Mutating a nanobody against nucleoside diphosphate kinase

The surface this nanobody covered on nucleoside diphosphate kinase was a patch of helices and loops, with a hydrophobic center and several acidic side chains around it. All structures here were modeled, and every verdict on binding is a prediction from those models rather than a measurement.

Target: MERTFTMVKPDGVRKSLAGEIIKRYESAGLKLIALKLVRLSQEKAEELYSIHKGKPFYNELVDFIISGPVVPMVLEGENAVNRVRDIMGATNPKEAAPGTIRGDFAEEISENIVHGADSVESANREIPVFFSEIELVD

Starting nanobody: QLQLVESGGGLVQAGGSMRLSCAASGTSGLFFAGWHRQAPGKQRELVAKILGGYTSYDDSVKGRFTISRDNTKNTVYLQMNSLKVEDTAVYYCAAYLDPDDDEPYWGQGTQVTVSS

In silico complex, binder last:
């Protein structure tokens, strides 16, 4: 079974959307494997966003993700990476379909509620940033 | 395809003002936009950037330049005030549609020449 990483961002937590987001993933048939409520350190945020180092918006991404608590999660299911990203909706809320998380709740492209790994490779890199093997509950 | 077209450059006297525009086509919106400049014999450098409501400026232009965007026209602006001869450069618009894009899209550039 494929596993993926997703995370409710600080704006999603501020909007009290963590429960709604979990519900949407489970209603789609994805299995919750791990979940935390944490404040990211600078170091963890940089590790998560390491693929964006050198981009002109990197510091702003890091500053945003550490600005409040977040809810990292691991989900499992067939084609989980793509299914989570479909449930999330397009990065630009104006392009996100109604019924997706971003289409329903996001107002700005830079504060778009949730993060999801963009590939299995990214998921494999991102999961151990937040979760040890013993924390993954099969 | 995303295309970026800069306009508004030209010749201006020192102390003057100029407004550059960067019109984006082929998209409904931009994740990130920035203005870069390349003076003769220098490397291209980022002078202003905008991400959502956040703006940031290189120290050499802070207080004189203002980046803004009009999402209804899908256009990014650079208002340049109190221009100096050292602001003379080709100015390039750059944008990302998505943070996962590896490289920005670039415009062709517009020349700004500040005369004393």

Numbering is sequential along each chain, not an antibody scheme. Mutations were always in the nanobody, and each trial was built on and compared with the baseline, the best design up to then.

The first trial was Ser28His/Phe31Ser/Phe32Gln/Asp100Tyr. Ser28 had hydrogen-bonded to target Glu95, both phenylalanines had touched target Phe57, and Asp100 had sat near target Asp118. Computed binding went down sharply. No reliable pose emerged, so the cause was unclear, though losing two aromatic rings was a plausible one.

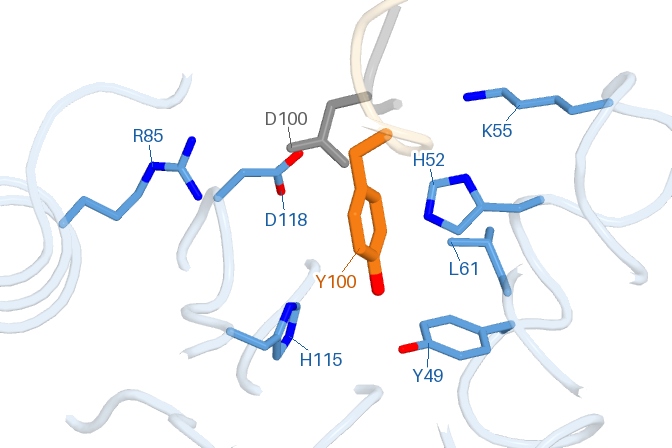
Asp100Tyr near target His52 and Asp118, with the old side chain gray, the new one orange and target residues blue. Only one of the repeated predictions is pictured each time, with dashes for its possible hydrogen bonds; some don't hold up in repeat predictions, and the text doesn't count them.

Gly29Ser/Phe32Tyr/Leu51Phe/Asp100Tyr came next. On the target, Gly29 had grazed Asn92, Phe32 had touched Pro56 and Phe57, Leu51 had met Glu60 and Ser110, and Asp100 had faced Asp118. Computed binding went up, making this the baseline. Ser29 hydrogen-bonded to target Glu95, Tyr32 kept the old contacts, Phe51 added target Phe57 and Leu61, and Tyr100 lay against target Ile51, His52 and Asp118. Fuller packing and less charge repulsion probably helped, but this trial could not divide the credit.

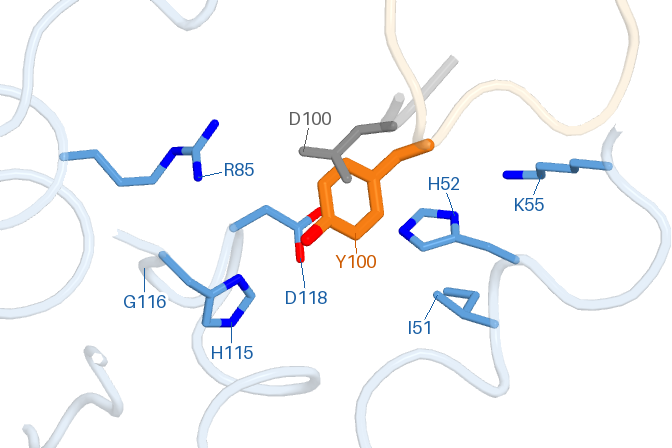
Asp100Tyr beside target Ile51, His52 and Asp118.

Tyr32Met/Phe51Thr replaced two rings that touched target Phe57. The variant was far inferior by the score. Met32 kept the same partners, while Thr51 retained only target Glu60, making position 51 the likelier culprit.

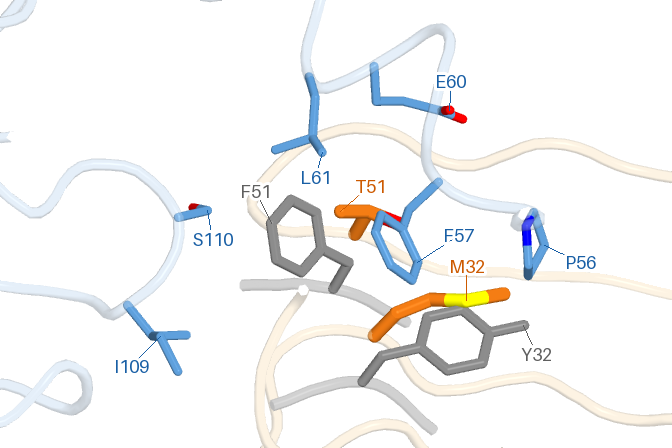
Phe51Thr and Tyr32Met with target Pro56, Phe57 and Glu60.

Phe51Leu alone changed the residue spanning target Phe57, Glu60, Leu61 and Ser110. It was predicted to destabilize the complex. Leucine reached only Glu60, suggesting that the site needed the ring's size and shape as well as its hydrophobicity.

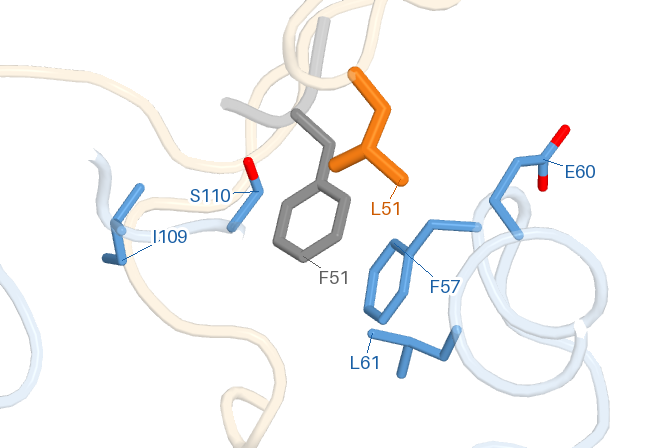
Phe51Leu with target Phe57, Glu60 and Leu61.

In Phe31Tyr/Tyr54Arg, the outgoing Phe31 had touched target Phe57, Thr91 and Ile109, and Tyr54 had rested on target Glu60 and Ser110. The pair was superior by the score and was carried forward. Tyr31 preserved the packing, while Arg54 hydrogen-bonded to Ser110 and formed a salt bridge with target Glu111. That charge pairing was a plausible contributor, although neither mutation was tested alone.

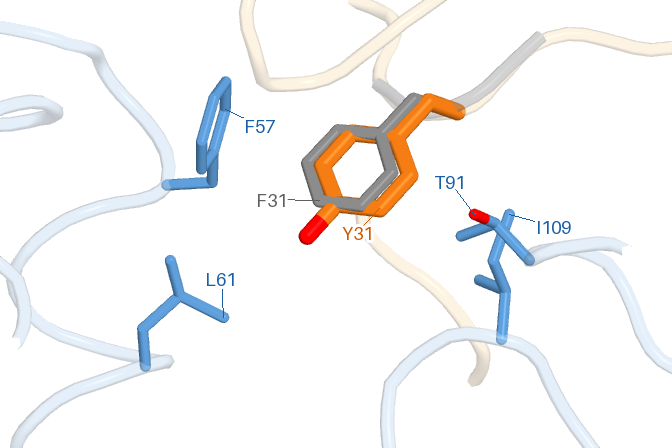
Phe31Tyr among target Phe57, Thr91 and Ile109.

Phe51Asp put an acid in place of the ring lying against target Phe57, Glu60 and Leu61. Computed binding fell steeply. The packing vanished and the carboxylate sat near Glu60, probably adding repulsion to the loss.

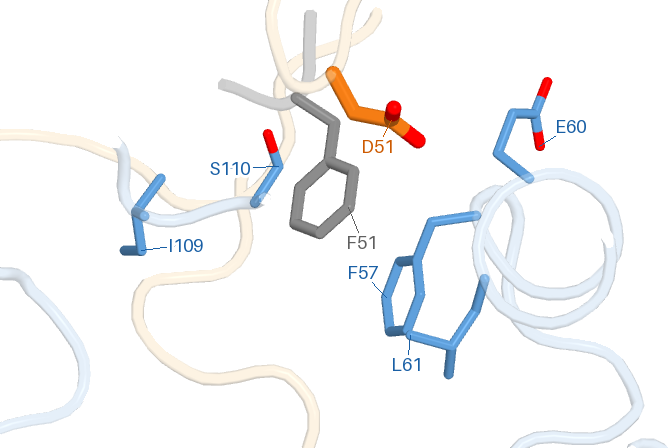
Phe51Asp near target Phe57, Glu60 and Leu61.

Gly52His added a side chain where glycine had only brushed target Glu108, Ile109 and Ser110. This was predicted to destabilize the complex severely. His52 touched Ser110, but Ser29 lost a hydrogen bond to target Glu95 and Arg54 lost its salt bridge. The extra bulk may have shifted the nanobody's seating.

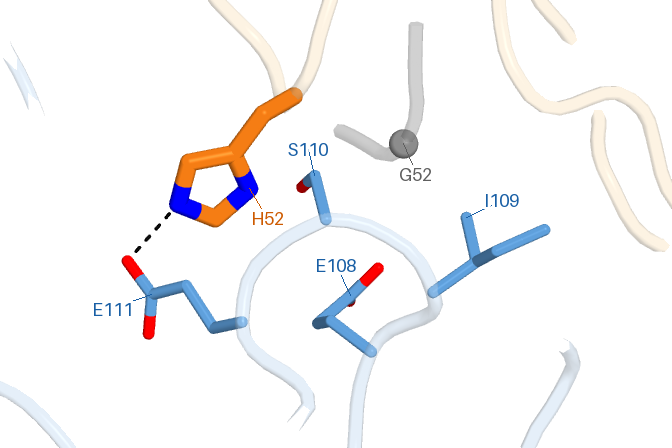
Gly52His beside target Glu108, Ile109 and Ser110.

Lys49Arg/Asp101Ser altered two polar contacts. Lys49 had bonded to the target's Pro56 backbone and paired with its Glu60, while the Asp101 backbone had bonded to target Lys55. By the score, the result was far inferior. With no trustworthy pose, contacts could not explain why.

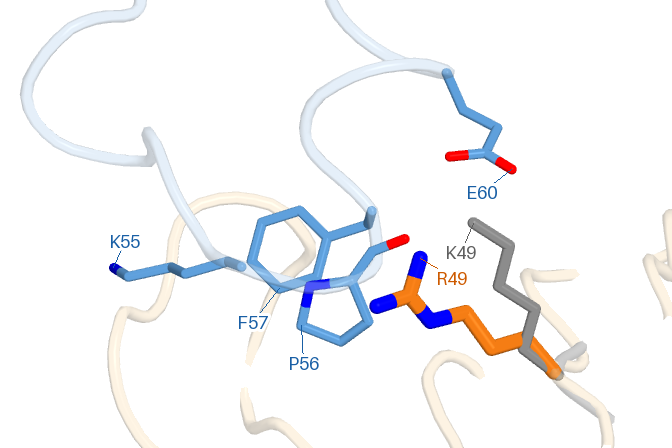
Lys49Arg, laid onto the earlier design's pose, near target Pro56 and Glu60.

Tyr96Gln/Tyr100Glu exchanged two CDR3 rings, the first on target Lys55, Pro56 and Phe57, the second on target Ile51, His52 and Asp118. Computed binding went down a long way. Gln96 kept only Phe57, and Glu100 brought negative charge back beside Asp118. Lost packing and repulsion could both have contributed.

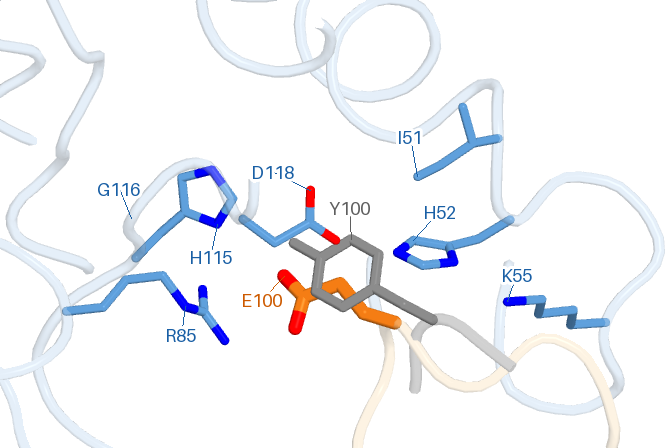
Tyr100Glu with target Ile51, His52 and Asp118.

Gly53Arg changed a residue in faint contact with target Glu108 and Ser110. It was predicted to stabilize the complex and joined the baseline. Arg53 formed a salt bridge with target Glu107 and leaned on Glu108, while Arg54 gained contact with target Glu60. A long, positive side chain apparently suited this acidic loop.

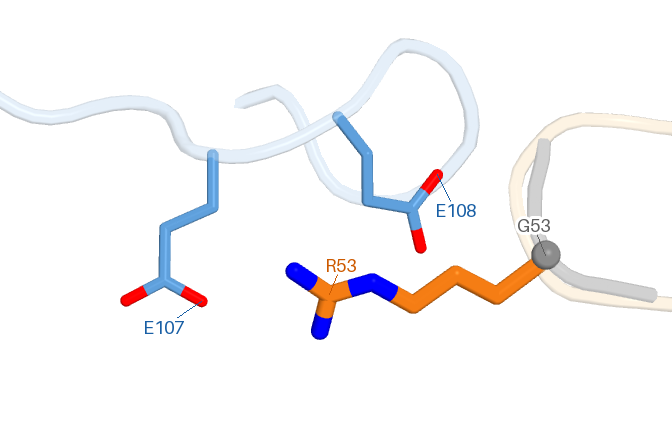
Gly53Arg beside target Glu107 and Glu108.

Gly52Ser/Arg53Ser replaced both that arginine, paired with target Glu107, and the glycine skimming the same loop. Computed binding went down. Ser52 hydrogen-bonded to target Glu108 and Ser110, but these bonds seemingly did not repay the loss of the salt bridge, the glycine, or both.

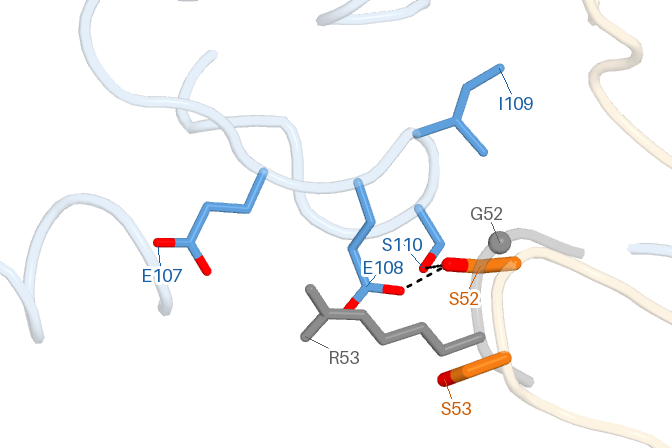
Gly52Ser and Arg53Ser with target Glu107, Glu108 and Ser110.

Phe51Tyr/Gly52Ala added a hydroxyl to the ring touching target Phe57, Glu60, Leu61, Ile109 and Ser110, and a methyl to the glycine near Ser110. The variant proved far inferior by the score. Tyr51 lacked the Leu61 and Ile109 contacts, Ala52 touched Ser110, and Arg53 lost its salt bridge. Either addition may have been too much for a close fit.

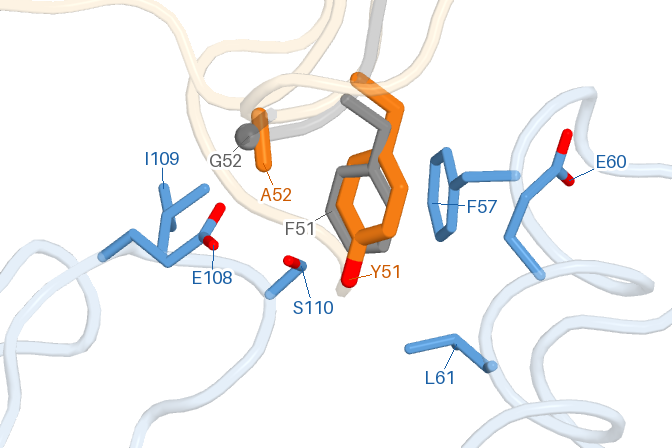
Phe51Tyr and Gly52Ala among target Phe57, Leu61, Ile109 and Ser110.

Tyr31Phe/Tyr32Phe/Phe51Leu/Arg53Thr changed three rings around target Phe57 and the partner of target Glu107. A large drop in computed binding followed. The phenylalanines kept most of the packing, but Leu51 touched only target Glu60, and Thr53 offered a backbone hydrogen bond to target Glu108 with no salt bridge. Those last two changes probably mattered most.

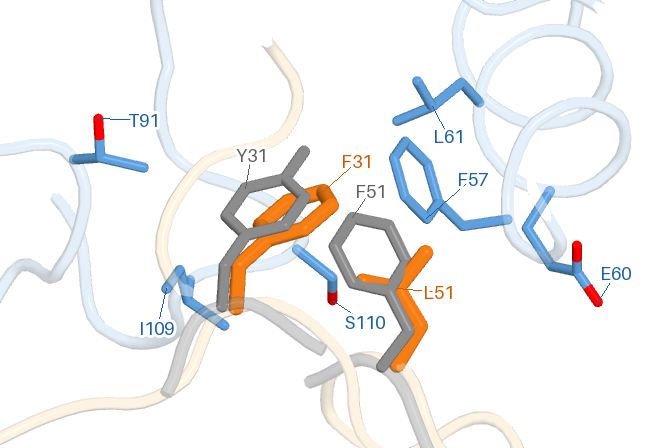
Phe51Leu and Tyr31Phe with target Phe57, Glu60 and Ile109.

Phe51Leu/Tyr100Asp restored two starting residues, replacing rings that had covered target Phe57 and Leu61 at one site and target Ile51 and His52 at the other. Strong destabilization of the complex was predicted. Leu51 held only target Glu60 and Ser110, and Asp100 again faced target Asp118. The drop exceeded that of Phe51Leu alone, implicating position 100 too, although the baselines differed.

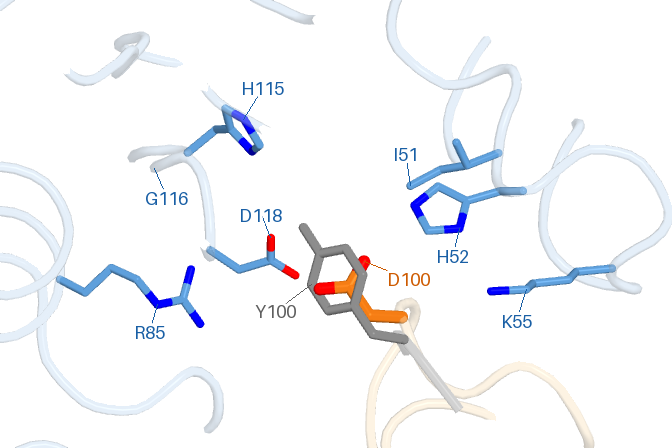
Tyr100Asp near target Ile51, His52 and Asp118.

In Ser28Asn/Tyr31Gln/Gly52Ala/Ser56Glu, the old Ser28 had bonded to target Glu95 and Tyr31 had touched target Phe57, Thr91 and Ile109, while Gly52 and Ser56 had made only glancing contacts. Computed binding went down heavily. The model found no dependable pose, so no single mutation could be blamed.

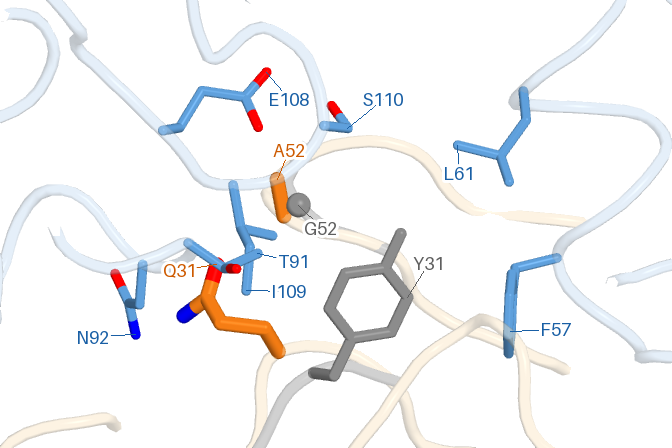
Tyr31Gln and Gly52Ala, laid onto the earlier design's pose, near target Phe57, Thr91 and Ser110.

Ser29Gly/Tyr31Phe removed the serine side chain bonded to target Asn92 and Glu95, and the hydroxyl from the ring on target Phe57, Thr91 and Ile109. This was inferior by the score. Phe31 kept those partners, but Gly29 managed only a backbone bond to Glu95, and Arg53 lost its salt bridge. The thinner polar network was the likely cost.

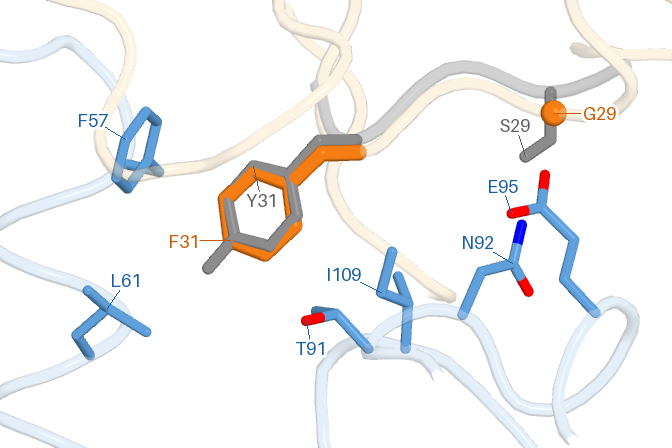
Tyr31Phe and Ser29Gly with target Phe57, Asn92 and Glu95.

The best design overall was therefore Gly29Ser/Phe31Tyr/Phe32Tyr/Leu51Phe/Gly53Arg/Tyr54Arg/Asp100Tyr. Its computed binding was far above that of the start, and its interface was modeled with confidence.

Final nanobody: QLQLVESGGGLVQAGGSMRLSCAASGTSSLYYAGWHRQAPGKQRELVAKIFGRRTSYDDSVKGRFTISRDNTKNTVYLQMNSLKVEDTAVYYCAAYLDPYDDEPYWGQGTQVTVSS

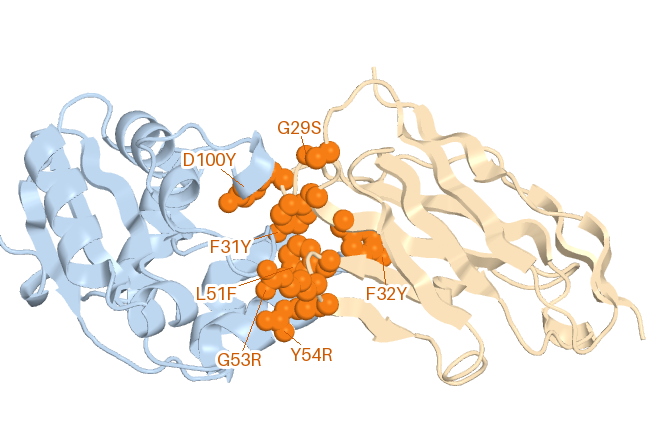
The final complex, with the target pale blue, the nanobody pale orange and side chains that differ from the start as orange spheres.

For a binder to this surface, the predictions favored aromatic rings at nanobody positions 31, 32, 51 and 96, gathered around target Phe57, with the clearest evidence for phenylalanine at 51. They also favored tyrosine at 100, against target Ile51 and His52. Around that core, the preferred design met the target's acids with positive or polar groups: Arg53 to Glu107, Arg54 to Glu111, Lys49 to Glu60, and Ser28 and Ser29 to Glu95. Of these, only Arg53 was tested alone.

The predictions argued against smaller side chains at nanobody position 51, and against acids at 51 or 100, where the target already carried negative charge. They also favored leaving the nanobody's Gly52 alone, since every variant with a side chain there had lower computed binding, even one that gained hydrogen bonds.